# Tuning a nanobody against a GAF domain-containing protein

Our target is a GAF domain-containing protein from Lactobacillaceae.

Target sequence: MTPIDSLLPAQLAALSEGETNPITIMANASALLFHALDAVNWAGVYLFSARTGTLDLGPFNGEVACTHIEPGKGVVGTAYAKNQALRVPDVHQFAGHIACDAASNAEIVLPLRHAGQVFGILDIDSTTFDRFSEADEQVLGKFADCLADSLDAATLAKVY

Starting nanobody, numbered sequentially: EVQLVESGGRLVRTGGSLRLSCAASGLTSSRRSMSWFRQAPGKEREVVADISWSGRIIWHADFVKGRFTISRDNAKNTVYLQMNSLKPEDTAVYYCARLVRVNRTLTYHWGQGTQVTVSS

Every structure and binding effect here is computed rather than measured, and may be mistaken.

## Ser29→Tyr

We begin in the binder's CDR1, where Ser29 just grazes the target's Glu17. With Ser29→Tyr on the binder, predicted affinity roughly matches that of the parent, our best design so far, which we keep. The tyrosine finds no lasting contact, so its ring apparently adds little.

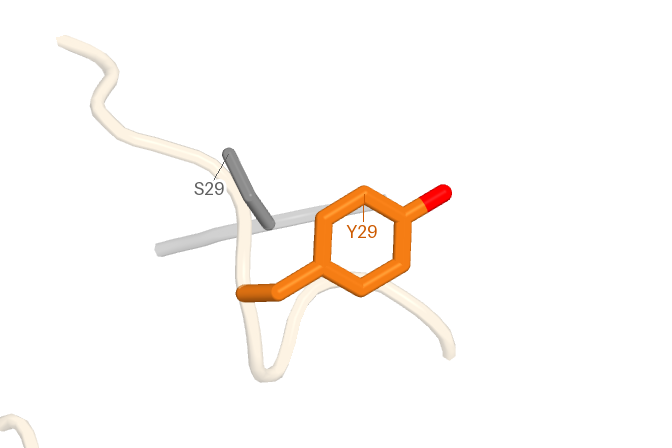
Ser29→Tyr, with the parent laid onto the new pose, the old side chain gray and the new one orange; target residues, otherwise blue, are too distant to draw. These views use one predicted model apiece and draw its polar contacts as dashes; the discussion ignores those that don't recur across predictions.

## Arg98→Asn

Arg98, in the binder's CDR3, has no steady partner on the target. The change is Arg98→Asn, and the computed verdict is stabilizing for binding. This mutant becomes the parent.

The asparagine has no steady partner either, although binder Trp59 now rests against target Lys142. The effect may be indirect, perhaps through loop shape, but the contacts at position 98 don't explain it.

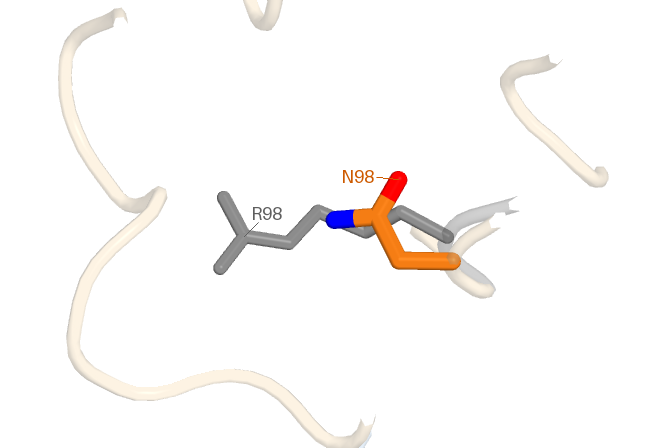
Arg98→Asn, with no target residue near enough to draw.

## Ile57→Asn

In CDR2, binder Ile57 lies against the target's helical residues Lys142, Asp145 and Cys146. Here's the takeaway for Ile57→Asn: predicted binding deteriorates sharply, and the parent stays.

No reliable bound arrangement emerges. Asparagine is similar in size but polar, so this patch probably needs a hydrocarbon surface to cover it.

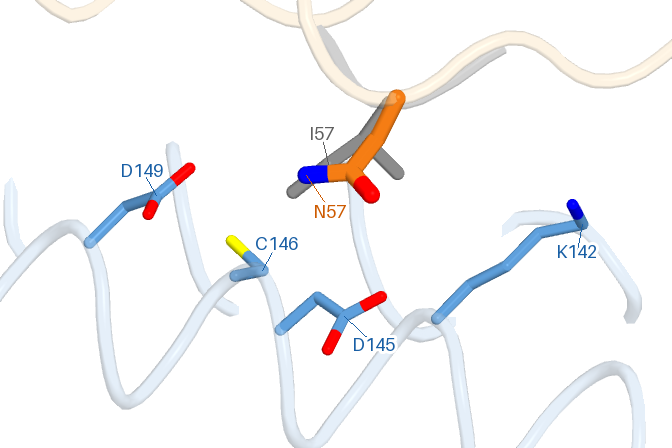
Ile57→Asn, laid onto the parent's pose, with target Lys142, Asp145, Cys146 and Asp149.

## Asp50→Leu, Arg56→Leu and Leu106→Tyr

Binder Asp50 touches target Leu7, binder Arg56 forms a salt bridge with target Asp149, and binder Leu106 meets target Gln11 and Leu15. Combining Asp50→Leu, Arg56→Leu and Leu106→Tyr is a large predicted loss for binding, so we keep none of them.

The mutant cannot be placed with confidence. Leucine cannot preserve the salt bridge, but any of the three mutations could be responsible.

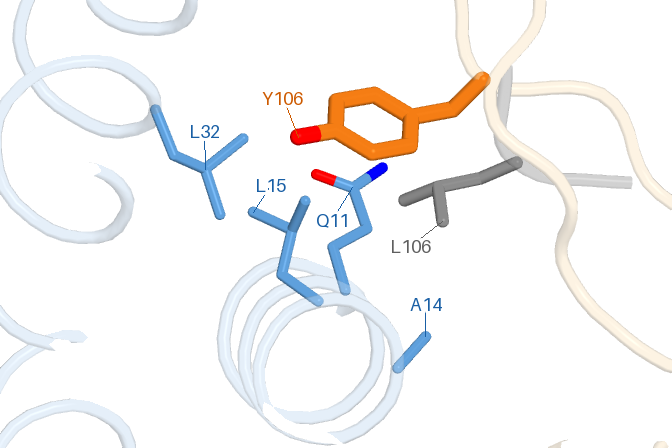
Leu106→Tyr, with target Gln11, Ala14, Leu15 and Leu32.

## Arg101→Tyr

In CDR3, binder Arg101 leans on target Leu15 and hydrogen-bonds to its backbone. With Arg101→Tyr, modelled affinity is about level with the parent's, and the parent stands.

Tyrosine keeps the packing and gives up the hydrogen bond. That suggests the positive charge is dispensable here.

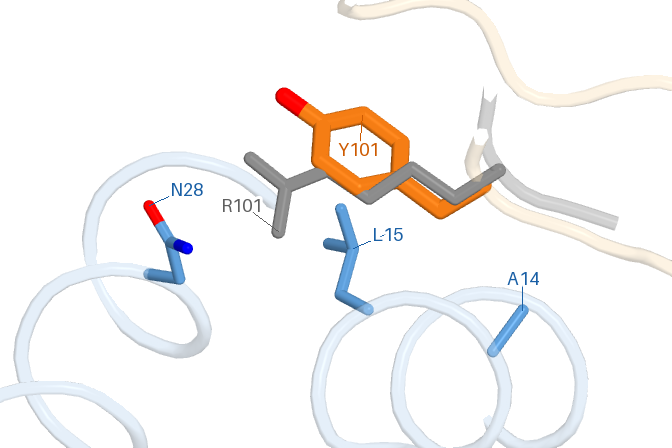
Arg101→Tyr, with target Ala14, Leu15 and Asn28.

## Ser52→Leu

Back in CDR2, binder Ser52 makes no consistent contact with the target. For Ser52→Leu, the predicted verdict is stabilizing, and we carry it forward.

Leucine reaches target Ala10 and Cys146, while binder Trp59 lets go of target Lys142. The longer, nonpolar side chain likely fills a space between two helical stretches that serine leaves empty.

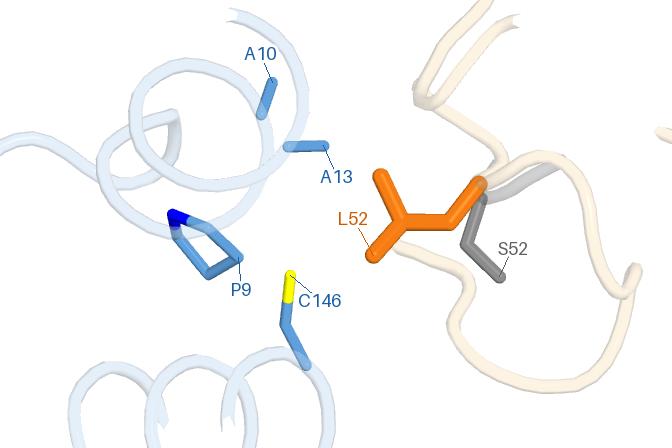
Ser52→Leu, with target Pro9, Ala10, Ala13 and Cys146.

## Asp50→Val, Leu99→Trp and Arg101→Thr

Binder Asp50 sits against target Leu7, binder Leu99 against target Gln11 and Ala14, and binder Arg101 against target Leu15. The takeaway for Asp50→Val, Leu99→Trp and Arg101→Thr is that computed binding deteriorates badly. We stay with the parent.

There is no dependable complex to inspect. Tryptophan may be too bulky where leucine already meets the helix, but this mutant doesn't isolate that effect.

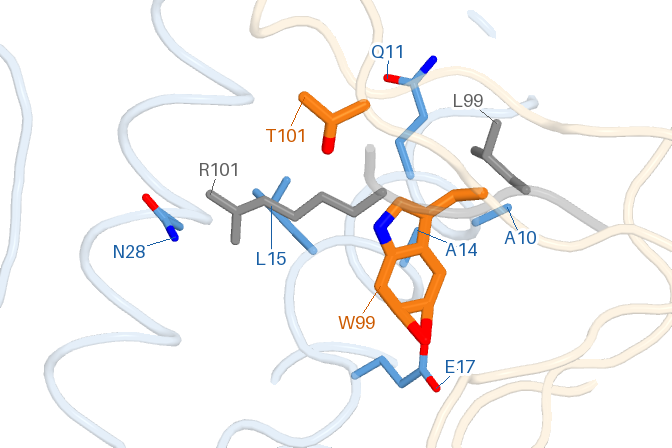
Leu99→Trp and Arg101→Thr, with target Ala10, Gln11, Ala14, Leu15, Glu17 and Asn28.

## Leu106→Tyr

Now we change only Leu106, the binder's CDR3 residue resting on target Gln11 and Leu15. Leu106→Tyr is a heavy loss for predicted binding, and it is dropped.

No convincing pose appears, so this mutation could by itself account for the earlier triple mutant that contains it. Either the ring's bulk or its polar hydroxyl might be the trouble.

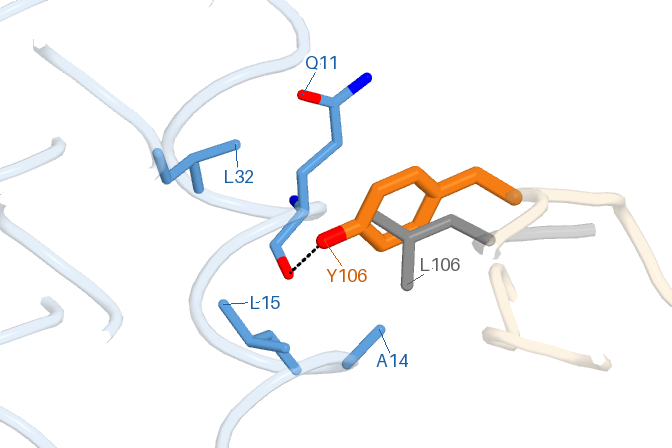
Leu106→Tyr, beside target Gln11, Ala14, Leu15 and Leu32.

## Ser54→Thr, Arg101→Phe and Leu106→Phe

Binder Ser54 brushes target Asp149. Binder Arg101 and Leu106 share target Leu15, with Leu106 also touching target Gln11. With Ser54→Thr, Arg101→Phe and Leu106→Phe, predicted affinity increases, and all three enter the parent.

Thr54 remains a glancing contact. Both phenylalanines keep the old partners and add target Ala14, and Phe106 also reaches target Leu32. The rings plausibly cover this hydrophobic patch more fully, though we can't credit any one mutation. Since a ring can fit at 106, tyrosine's hydroxyl becomes the likelier culprit, with the caveat that position 101 has changed too.

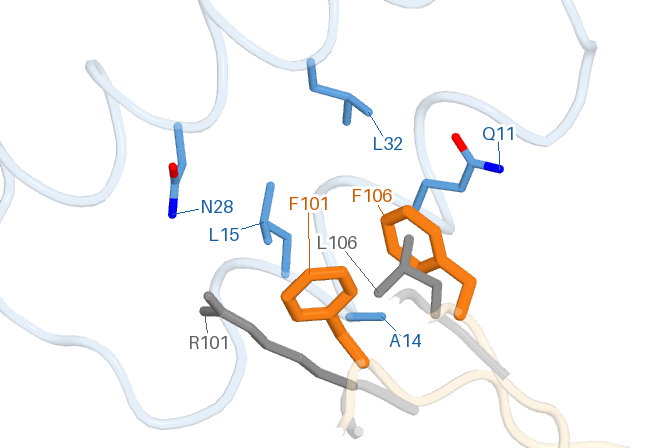
Leu106→Phe and Arg101→Phe, with target Gln11, Ala14, Leu15, Asn28 and Leu32.

## Leu52→Lys, Trp53→His and Val100→Ser

Binder Leu52 now contacts target Pro9, Ala10 and Cys146. Its neighbor Trp53 spans target Ala13, Cys146, Asp149 and Ser150, while binder Val100 skims target Ala14. For Leu52→Lys, Trp53→His and Val100→Ser, the computed verdict is strongly destabilizing, so the parent remains.

Lys52 gains a salt bridge to target Asp149 and a hydrogen bond to target Ser150, but His53 and Ser100 hold nothing steadily. The whole binder shifts, trading several other contacts. The new polar bonds apparently can't repay the lost packing.

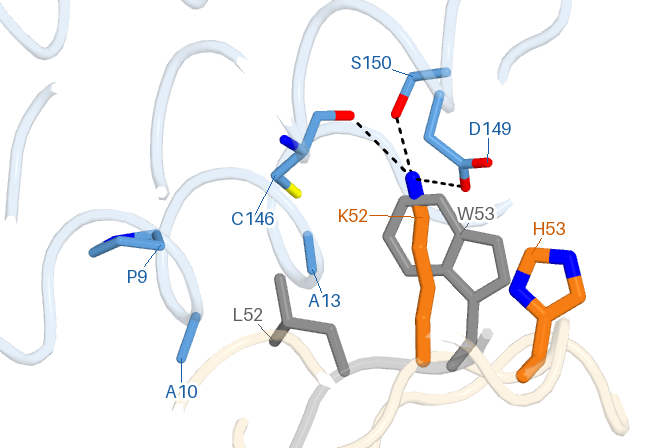
Leu52→Lys and Trp53→His, with target Pro9, Ala10, Ala13, Cys146, Asp149 and Ser150.

## Arg32→His, Ile57→Lys and Phe106→Met

Binder Arg32 pairs its charge with target Glu17, and binder Ile57 covers target Lys142, Asp145 and Cys146. Binder Phe106 lies on target Gln11, Ala14, Leu15 and Leu32. Here's the takeaway for Arg32→His, Ile57→Lys and Phe106→Met: modelled binding deteriorates greatly, and we discard them.

His32 disengages, Lys57 retains only target Asp145, now with a salt bridge, and Met106 keeps only target Gln11 and Leu15. Binder Leu52 and Trp59 lose contacts too, so the damage is probably spread across the interface.

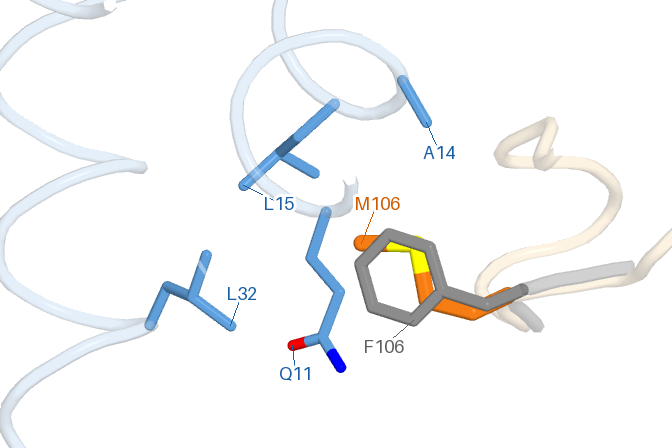
Phe106→Met, with target Gln11, Ala14, Leu15 and Leu32.

## Phe106→Gln

Consider binder Phe106 alone, with its ring against target Gln11, Ala14, Leu15 and Leu32. Phe106→Gln is a major predicted loss for binding, and phenylalanine stays.

The mutant has no trustworthy placement. A polar amide presumably suits this largely hydrophobic patch poorly, which agrees with our reading of tyrosine.

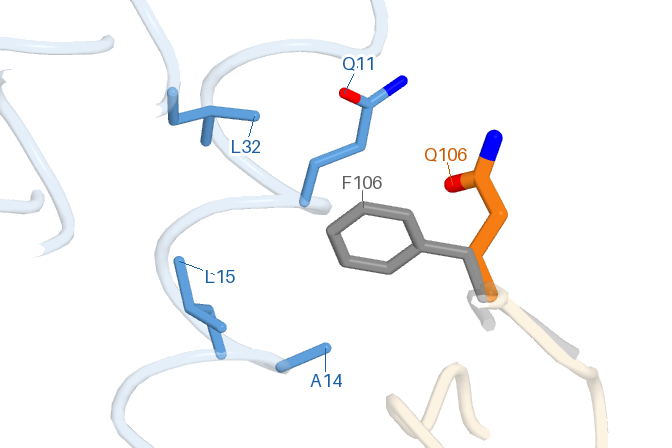
Phe106→Gln, with target Gln11, Ala14, Leu15 and Leu32.

## Ser33→Trp

In CDR1, binder Ser33 nestles against target Ala10. With Ser33→Trp, expected affinity falls far below the parent's, so we keep serine.

Tryptophan touches target Pro9, Ala10 and Ala13, and binder Leu52 and Thr54 engage target Asp149. However, binder Val47 and Asp50 leave target Leu7, and binder Ser29 leaves target Glu17. The large ring may act as a wedge, gaining local contacts while prying others apart.

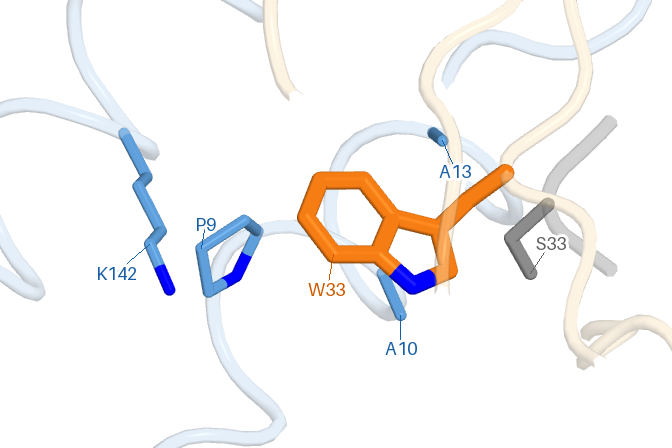
Ser33→Trp, with target Pro9, Ala10, Ala13 and Lys142.

## Arg56→Pro

Binder Arg56 supplies CDR2's salt bridge to target Asp149. The change is Arg56→Pro, and the predicted verdict is destabilizing. The parent is unchanged.

Proline makes no stable contact. Binder Thr54 settles against target Asp149, but binder Trp53 loses target Cys146 and Asp149, and binder Trp59 loses target Leu7. Besides removing the charge, proline may distort the loop.

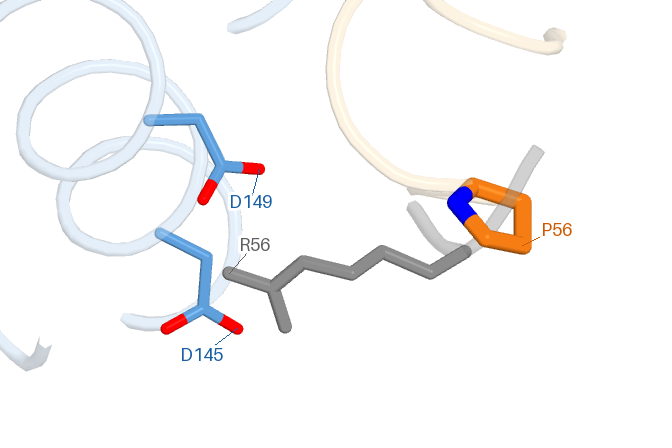
Arg56→Pro, with target Asp145 and Asp149.

## Asp50→Val, Ile58→Glu and Phe106→Asn

Binder Asp50 touches target Leu7, the backbone of binder Ile58 hydrogen-bonds to target Lys142, and binder Phe106 covers the patch around target Leu15. The takeaway for Asp50→Val, Ile58→Glu and Phe106→Asn is that predicted binding deteriorates. None is carried forward.

Glu58 preserves the backbone bond. Val50 only grazes target Leu7 and Ala10, Asn106 scarcely reaches target Gln11 and Ala14, and contacts around binder Trp59 rearrange. Losing the ring is a plausible cause, though it isn't isolated here.

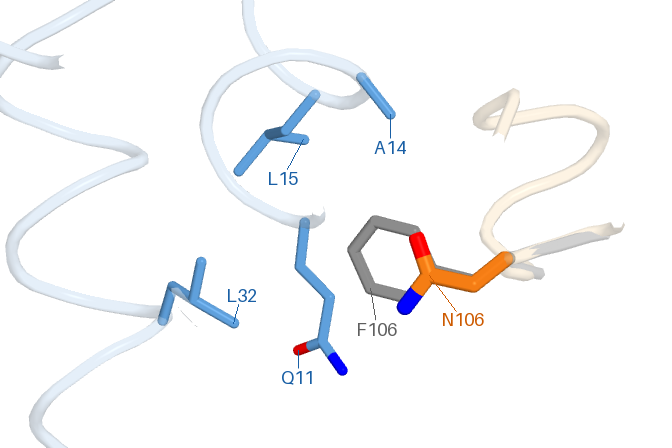
Phe106→Asn, with target Gln11, Ala14, Leu15 and Leu32.

## Arg31→Phe

In CDR1, binder Arg31 hydrogen-bonds to the backbones of target Glu19 and Ser150, and lies against the latter. Arg31→Phe is a computed loss for binding, so arginine stays.

The ring merely brushes target Glu17. Nearby binder residues find new contacts, but Arg32 loses its salt bridge to that glutamate. Arg31's hydrogen bonds, which a phenyl ring can't replace, probably help position the loop.

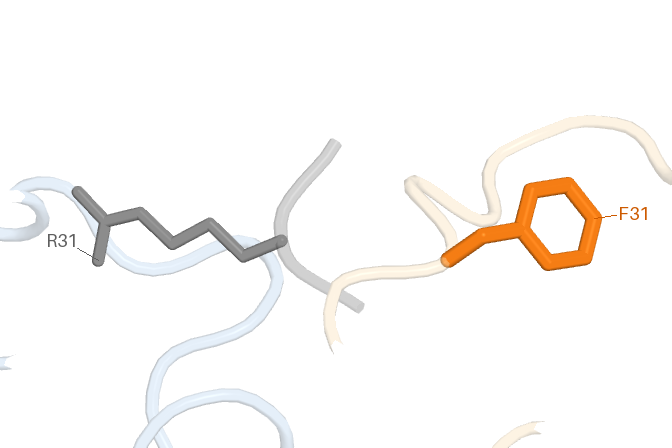
Arg31→Phe, with the parent laid onto the new pose and no target residue near enough to draw.

## Arg32→Tyr, Leu52→Ser and Ile58→Leu

Binder Arg32 forms its salt bridge with target Glu17, and binder Leu52 sits among target Pro9, Ala10 and Cys146. Binder Ile58 bonds through its backbone to target Lys142. With Arg32→Tyr, Leu52→Ser and Ile58→Leu, predicted affinity drops steeply, and we retain the parent.

Tyr32 hardly reaches target Glu17, Ser52 only skims target Asp149, and Leu58 exchanges the backbone bond for contact with target Pro9 and Ala10. Losing three anchors together likely outweighs the new polar contacts from binder Thr54 and Arg56.

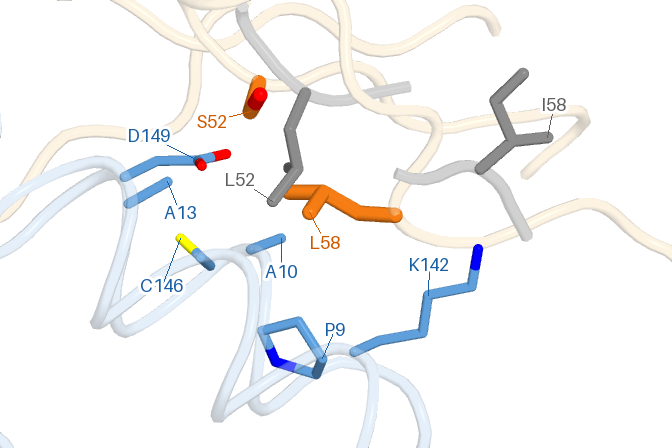
Ile58→Leu and Leu52→Ser, with target Pro9, Ala10, Ala13, Lys142, Cys146 and Asp149.

## Ser52→Leu, Ser54→Thr, Arg98→Asn, Arg101→Phe and Leu106→Phe together

These five mutations give our best design. It is predicted to bind far better than the starting nanobody, and its interface is modelled with confidence.

Final sequence: EVQLVESGGRLVRTGGSLRLSCAASGLTSSRRSMSWFRQAPGKEREVVADILWTGRIIWHADFVKGRFTISRDNAKNTVYLQMNSLKPEDTAVYYCANLVFVNRTFTYHWGQGTQVTVSS

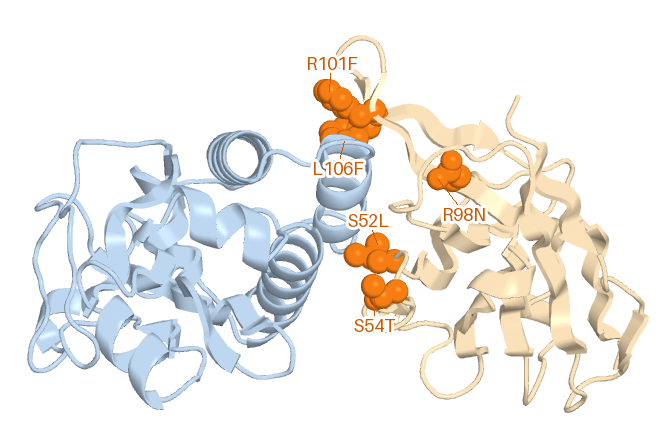
The whole final complex, with the target pale blue, the binder pale orange and the side chains that differ from the start as orange spheres.

So what does this target want? Above all, the predictions favor nonpolar cover for its helices. In CDR2, that means binder Leu52, Trp53 and Ile57 gathered around target Cys146. In CDR3, it means binder Leu99, Phe101 and Phe106 over the patch around target Ala14 and Leu15. They also favor asparagine over arginine at binder position 98, for reasons the contacts leave open.

Around that core, the favored design keeps its polar anchors: salt bridges from binder Arg32 and Arg56 to target Glu17 and Asp149, binder Arg31's hydrogen bonds to the target backbone, and binder Ile58's backbone bond to target Lys142.

On the binder, the predictions argue against polar groups at 57 and 106, even a tyrosine hydroxyl at the latter. They also disfavor a bulky ring at 33, proline at 56 and phenylalanine at 31. They favor filling empty space with nonpolar side chains while leaving the existing anchors in place.